# Shaping a nanobody against a PadR family regulator

The target is a PadR family transcriptional regulator from Ignisphaera aggregans.

Target sequence: MNSEIEFDRDYRYIIEEPFIKGLLRILILSALKEGEKRGYQVYRYIVNKIRLKVSLSTMYTLLKELKDKDFIVNIEGVYHLTEKGRKALEIFMRKYNDIKSIFI

Starting nanobody, numbered sequentially along the chain: QVQLQESGGGLVQAGGSLRVSCAASGRGASRLIIAWFRQAPGKEREFLAAMFLEDDTEYGDSVRGRFTISRDYAKNSVDLQLDGLRPEDTAVYYCAAGGLVVNIYSASEYDYWGQGTQVTVSS

Here is the predicted structure of the unmutated complex.
């Protein structure tokens, strides 16, 4: 029967994927806080450090979103964290401790 | 249904230059990672360069500084400029594309391939 397959698909699309895509934006900012990087270097940093599986095309879509909103900037092919991006990461890290209490 | 067509191969003397082009067409082609590989007789396909989204690029170590990958928006192509050519650059040059590429160096990660274009460098 395919009920386990349906559950796995629902879990992936409704629960897991939205969280992972949100997390990737924070992971990109974190990678650039460590130092400026080319896009593929950001990708390698995330995949090697976090053991999170994501395609290159997904990562570049998120880089474009972050750049379009000025959280990061690209200068001659190298991505840099902006003051807006640094502040966003600081705000997230503070709020993470508050969110953690929900899970006990 | 992505289709890749290479062009621009030929015969050139050592030290010369050549430009090979990869035209990609079909549904979803604009969201793919495009890479250039080459295959010399008796060897495995070798990664040369990749064009990511947002015009970001990467190069194989053997060709860094000599080959340049670029996107031509007027022709909707991804081109590889081959400078400082040597006889050991003689190979069939392939265009490849993939949407779920993780390891850019691995030919097995690319779903679509062109027919290849021959580049021959004479001494």
């Amino acid at each position: 029967m395919n009920s386990e397959i349906e559950f796995d698909r629902d879990y992936r699309y409704i629960i897991e994927e939205p969280f992972i895509k949100g997390l990737l934006r924070i992971l990109i900012l974190s990678a650039l806080k460590e130092g400026e990087k080319r896009g593929y270097q950001v990708y390698r940093y995330i995949v090697n450090k976090i053991r999170l599986k994501v395609s290159l095309s997904t990562m570049y879509t998120l880089l474009k979103e972050l750049k379009d909103k000025d959280f990061i900037v690209n200068i001659e092919g190298v991505y840099h964290l902006t003051e807006k991006g640094r502040k966003a990461l600081e705000i997230f890290m503070r709020k993470y401790n508050d969110i953690k209490s929900i899970f006990i | 249904q992505v289709q890749l067509q290479e062009s621009g191969g030929g015969l050139v003397q050592a030290g010369g230059s050549l430009r090979v082009s990869c035209a990609a067409s079909g549904r979803g082609a604009s969201r793919l990672i495009i890479a250039w590989f080459r295959q010399a007789p008796g060897k495995e396909r070798e990664f040369l360069a990749a064009m990511f989204l947002e015009d970001d690029t990467e190069y194989g170590d053997s060709v860094r500084g000599r080959f340049t990958i670029s996107r031509d928006y007027a022709k909707n192509s991804v081109d590889l400029q081959l400078d400082g050519l040597r006889p050991e650059d003689t190979a069939v040059y392939y265009c490849a594309a993939g949407g779920l590429v993780v390891n850019i160096y691995s030919a097995s990660e690319y779903d679509y391939w062109g027919q290849g274009t021959q580049v021959t460098v004479s001494s």

All structures and binding effects here are computed, and only experiments could confirm them.

## CDR2 and CDR3 around the target's tyrosines

Does L53W+I104M bind more strongly than the starting nanobody, our reference? No, predicted binding weakens. In the reference, Leu53 in CDR2 rests against target Tyr60, and Ile104 in CDR3 against target Tyr40. The variant cannot be placed reliably, so neither mutation can be singled out.

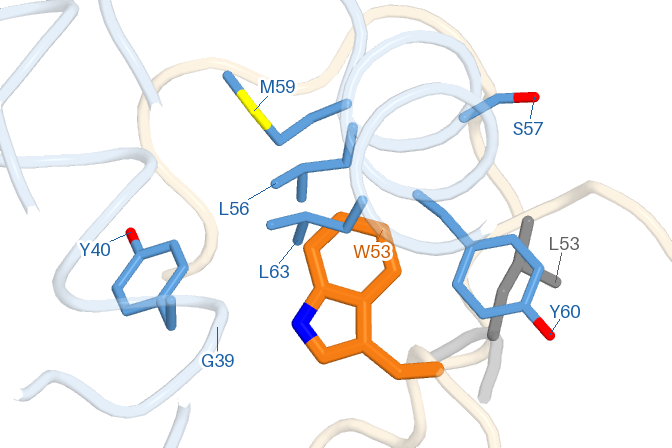
L53W near target Tyr40, Leu56 and Tyr60, with the old side chain gray, the new one orange and target residues blue. Here and below, any dashes link polar atoms that lie close in one sampled model; the discussion ignores those that don't recur across predictions.

Imagine a binder that differs from the reference only by V101L+D111A. How would its affinity compare? It is predicted to be lower. Binder Val101 shares a backbone hydrogen bond with target Leu56, while binder Asp111 has no lasting contact. The variant's position is uncertain, leaving the cause open.

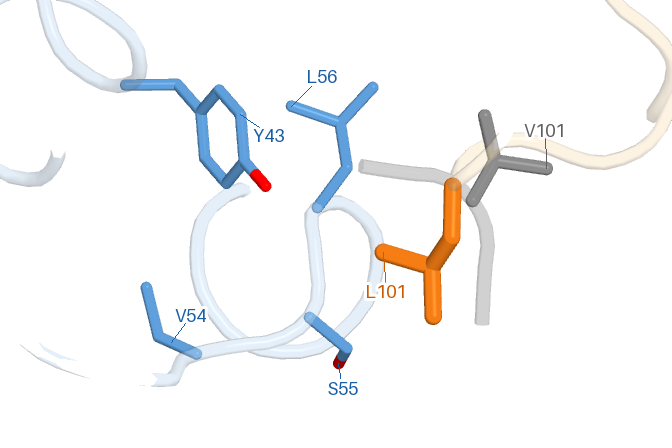
V101L beside target Tyr43, Val54, Ser55 and Leu56.

What is the expected affinity change for D56L+G99H+V101Y+I104Y? A decrease, with no dependable bound structure. Leucine cannot reproduce binder Asp56's salt bridge to target Arg38 or its hydrogen bonds to target Gly39 and Tyr60. The new CDR3 rings may also crowd target Ser57, Leu56 and Tyr40.

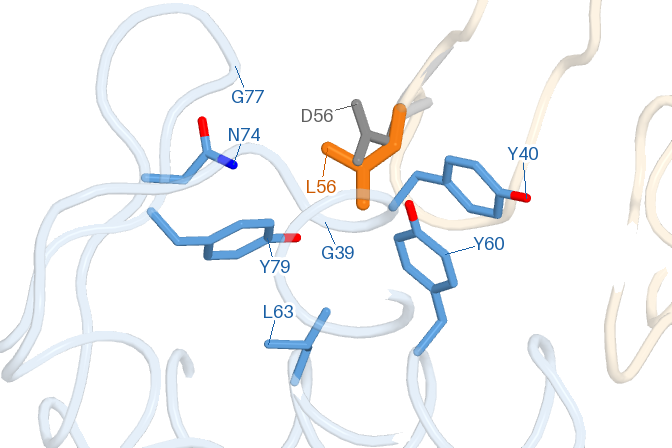
D56L, overlaid on the reference pose, near target Gly39, Tyr40 and Tyr60.

Does T57Y+V102N+N103F+I104D strengthen binding? No, modelled binding weakens, and the variant's placement is unclear. Binder Thr57 had a backbone hydrogen bond to target Arg38, and binder Asn103 only grazed target Tyr40. The binder's Val102 and Ile104 lay against target Tyr43 and Tyr40, packing that short polar replacements may give up.

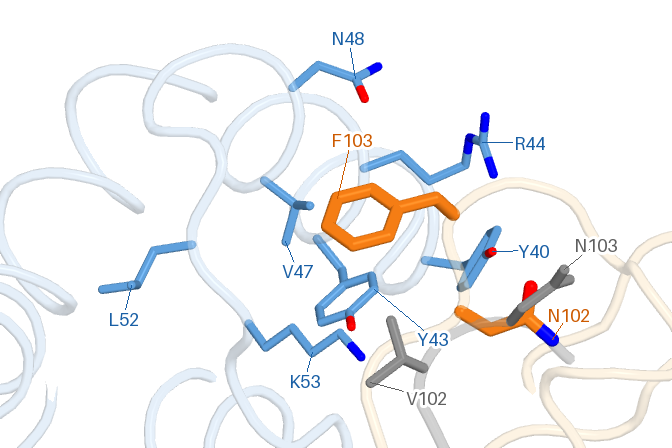
V102N and N103F near target Tyr40, Tyr43, Arg44 and Val47.

## The target's Lys53 to Ser57 stretch and its surroundings

Suppose the binder instead carries L53P+G99D+L100F+V101I. How would its affinity compare? It is predicted to be higher, and this variant becomes the reference.

Binder Gly99 offered only a backbone hydrogen bond to target Ser57. In a shifted pose, Asp99 sits against target Ser55 and hydrogen-bonds to target Leu56 and Ser57, including their backbone. These residues begin a helix, where exposed amide groups suit a carboxylate. Binder Leu100 merely brushed target Ser55, whereas Phe100 lies along target Lys53, Val54 and Ser55.

Binder Ile101 now rests on target Leu56, its former backbone bond passing to Asp99, and binder Pro53 keeps the contact with target Tyr60. Asp99 and Phe100 look like the main contributors, but all four mutations arrive together.

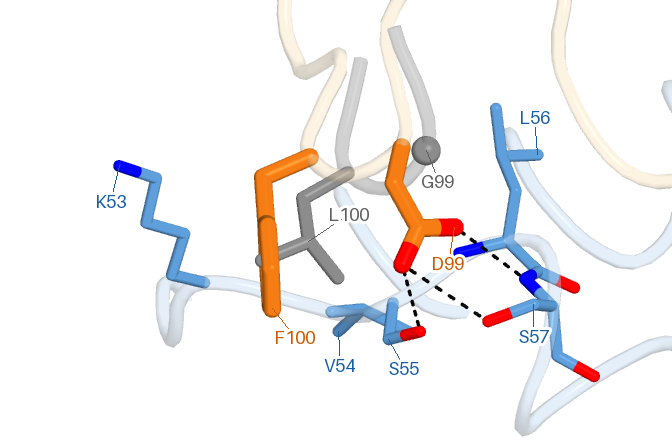
G99D and L100F along target Lys53 to Ser57, with the old binder overlaid on the new pose.

What affinity change is expected from F100L+I101G? A large decrease, with no reliable placement. The variant removes the ring covering target Lys53 to Ser55 and the side chain touching target Leu56. Glycine may also loosen CDR3.

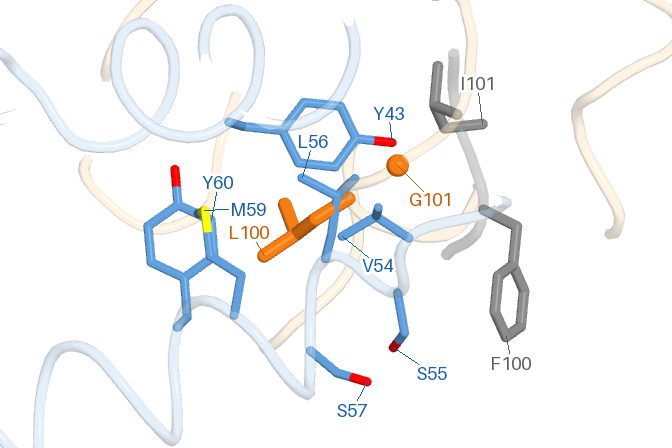
F100L and I101G, overlaid on the reference pose, near target Val54, Ser55 and Leu56.

Does P53W+I104E bring stronger binding? No, predicted binding about matches the reference, which stays. Where binder Pro53 touched target Tyr60, tryptophan also reaches target Gly39, Tyr40, Leu56, Met59 and Leu63. Binder position 104 trades packing on target Tyr40 for a salt bridge with target Arg44. Losses elsewhere, including binder Arg31's hydrogen bond to target Thr61, may offset these gains.

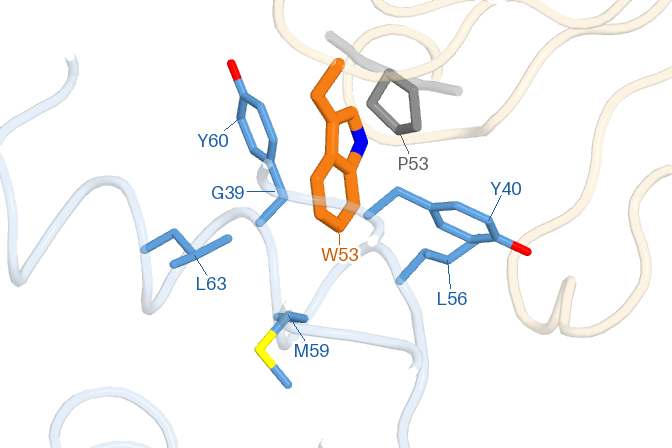
P53W among target Tyr40, Leu56, Met59, Tyr60 and Leu63.

Picture the reference with only D99T+I104L changed. How would its affinity compare? It is predicted to be far lower, and no clear complex emerges. Threonine, neutral and branched, may fail to replace binder Asp99's bonds to target Leu56 and Ser57, though leucine also reshapes the side chain facing target Tyr40.

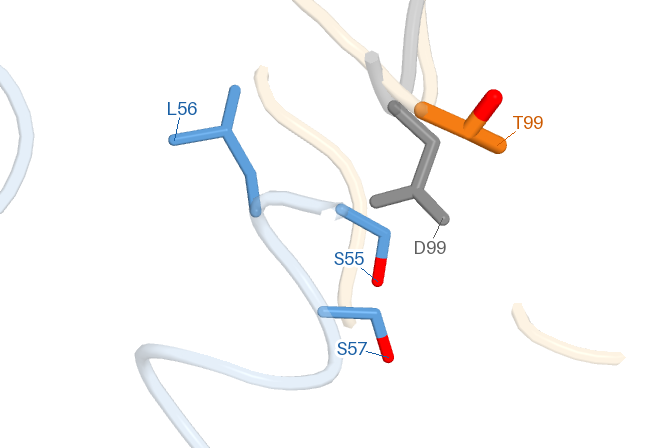
D99T beside target Ser55, Leu56 and Ser57.

What is the expected affinity change for E54V+D56R+D99V+F100T? A steep drop, without a trustworthy pose. The binder loses Asp99's carboxylate, Phe100's ring and the Glu54 side chain that met target Tyr60 and Tyr79. Its Arg56 also puts a positive charge where aspartate paired with target Arg38. Any of these could contribute.

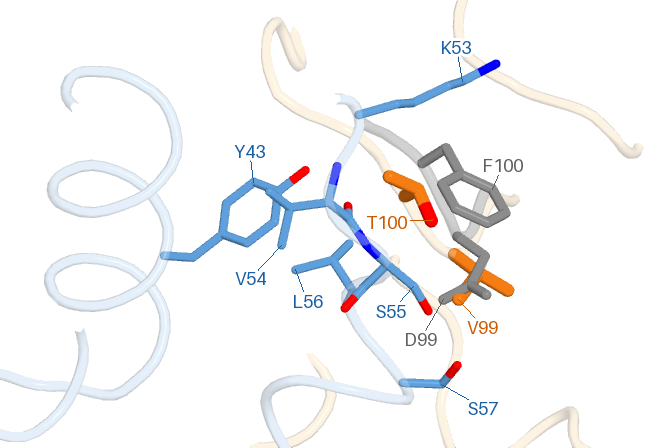
D99V and F100T, overlaid on the reference pose, along target Lys53 to Ser57.

## Around target Tyr40 and Leu56

Does I33V+E109D bring stronger binding? Yes, predicted binding improves, and both mutations join the reference. In CDR1, Ile33 touched target Tyr40 and Leu56, while the smaller valine touches only Leu56. Binder position 109 has no lasting contact either way. Binder Phe52 regains target Leu56 and Tyr60, and binder Asp56 hydrogen-bonds to that tyrosine, although bonds to target Thr61 and Tyr79 disappear. CDR2 may settle better, but the contacts give no clear explanation.

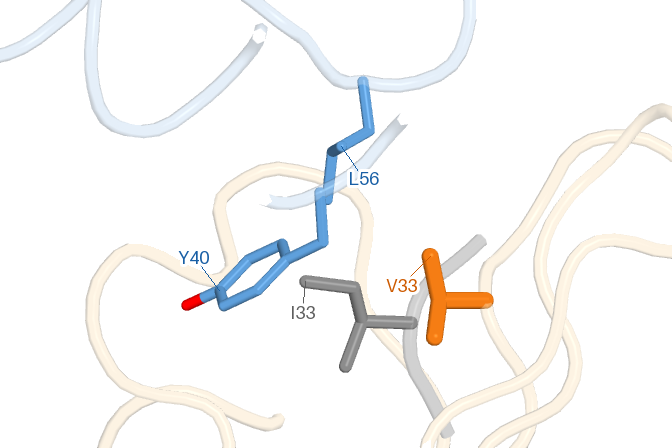
I33V beside target Tyr40 and Leu56.

Imagine adding only E58A+F100I. How would affinity compare? It is computed to be far lower. Alanine loses binder Glu58's salt bridge to target Arg38 and its contact with target Tyr40. Binder Ile100 still meets target Lys53 and Ser55 but misses Val54, suggesting that a flat ring covers this loop better. Either loss could matter.

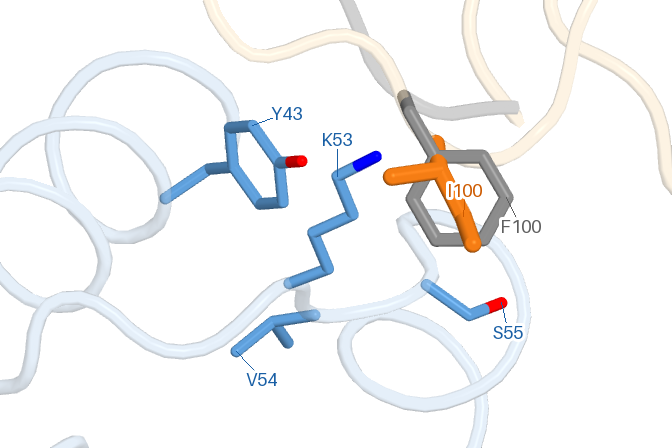
F100I near target Tyr43, Lys53, Val54 and Ser55.

What should we expect of affinity with D99A+I104L? A large predicted decrease, with the pose unresolved. Alanine's side chain cannot hydrogen-bond to target Leu56 or Ser57. This echoes the Thr99 variant, but both also swap binder Ile104, beside target Tyr40, for leucine, so position 99 is not isolated.

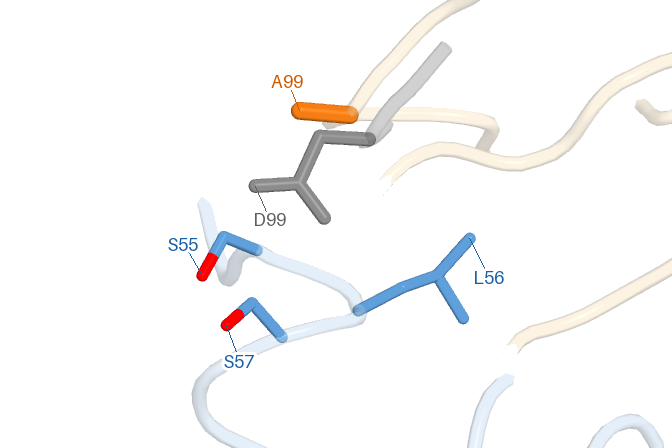
D99A beside target Ser55, Leu56 and Ser57.

Does F52W+Y105K bind more strongly than the reference? Yes, modelled binding strengthens, making this the new reference. Binder Phe52 touched target Tyr40, Leu56 and Tyr60. As the pose shifts, Trp52 nestles against target Tyr40, Tyr43 and Leu56, a largely aromatic patch that plausibly suits its broad ring. Binder Pro53 gains target Leu56, and binder Glu54 exchanges a salt bridge with target Lys67 for a hydrogen bond to target Tyr79. Binder position 105 makes no lasting contact before or after, though it could act indirectly.

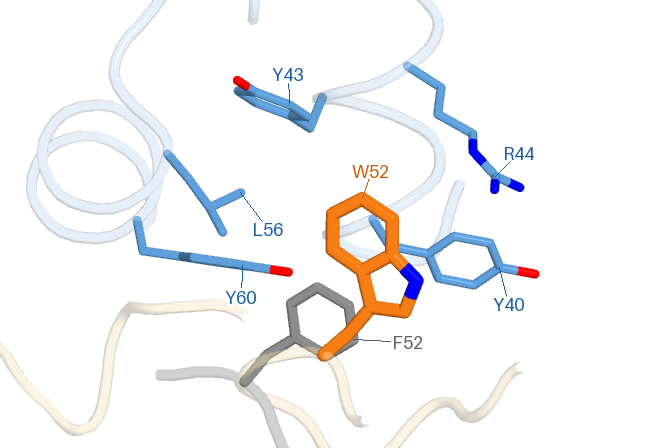
F52W among target Tyr40, Tyr43, Leu56 and Tyr60.

## Polar contacts at target Ser55, Ser57 and Arg38

Consider a version differing only by W52F+D99N. How would its affinity compare? It is predicted to be much lower. Binder Phe52 keeps target Tyr40 but loses Tyr43 and Leu56. Binder Asn99 preserves most of aspartate's contacts, yet lacks its charge and its hydrogen bond to target Ser55. The smaller ring, the neutral amide or both may be responsible.

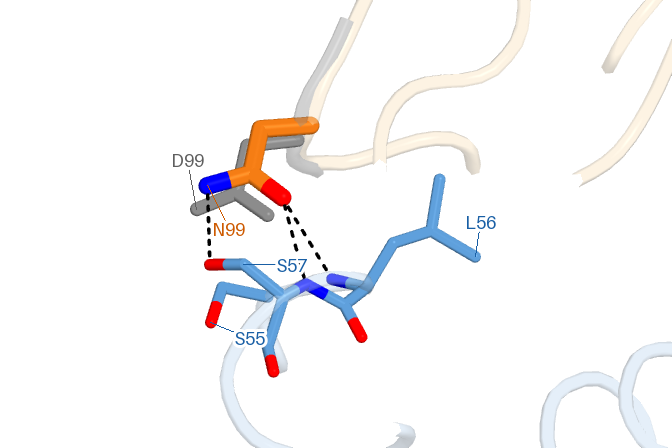
D99N beside target Ser55, Leu56 and Ser57.

What is the expected affinity change for P53M+D99S? A sharp decrease, with no convincing placement. Serine may be too short to reproduce binder Asp99's bonds along target Ser55 to Ser57. Meanwhile, flexible methionine replaces the rigid proline that lay against target Leu56 and Tyr60.

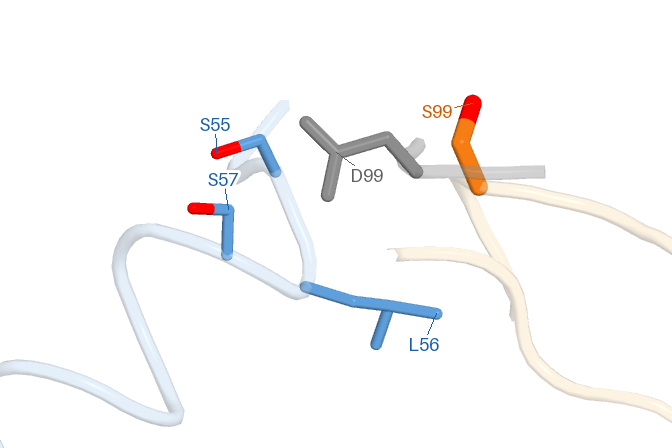
D99S beside target Ser55, Leu56 and Ser57.

Does V33I+D56K strengthen binding? No, predicted binding weakens greatly, and the pose is uncertain. Binder Val33 only skims target Leu56, and earlier references accommodated isoleucine there. The likelier cause is lysine replacing binder Asp56, turning a salt bridge with target Arg38 into possible repulsion.

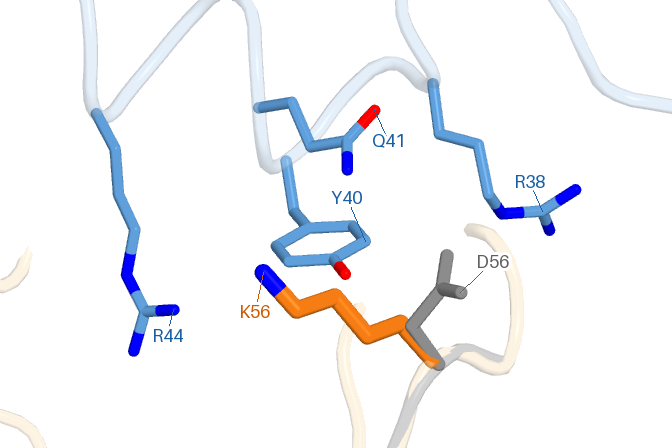
D56K, overlaid on the reference pose, near target Arg38, Tyr40 and Arg44.

## The whole interface

The best design carries I33V+F52W+L53P+G99D+L100F+V101I+Y105K+E109D. It has a confidently modelled interface and is predicted to bind far better than the starting nanobody.

Final sequence: QVQLQESGGGLVQAGGSLRVSCAASGRGASRLVIAWFRQAPGKEREFLAAMWPEDDTEYGDSVRGRFTISRDYAKNSVDLQLDGLRPEDTAVYYCAAGDFIVNIKSASDYDYWGQGTQVTVSS

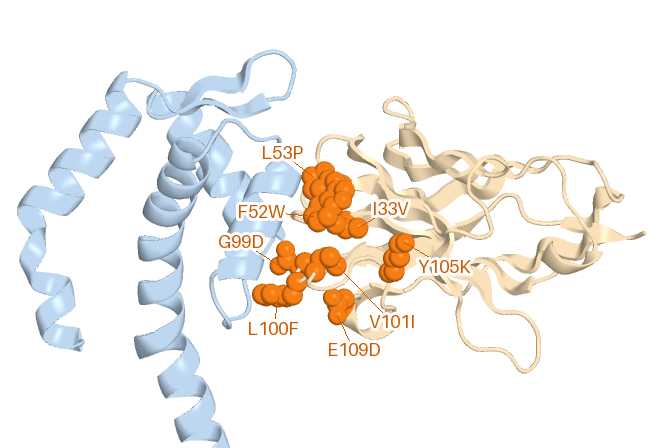
The final complex, with the target pale blue, the binder pale orange and side chains that differ from the start as orange spheres.

In CDR3, the predictions favor aspartate at 99 to hydrogen-bond with target Ser55 to Ser57, and phenylalanine at 100 to cover target Lys53 to Ser55. In CDR2, they favor tryptophan at 52 against target Tyr40, Tyr43 and Leu56, and an acidic residue at 56 facing target Arg38. Binder positions 53 and 104 seem to allow some latitude, since tryptophan and glutamate are tolerated there together.

The predictions argue against replacing binder Asp99 with a neutral residue, even asparagine, removing the ring at binder position 100, or placing a positive charge opposite target Arg38. Because every variant combines mutations, each of these preferences remains an inference.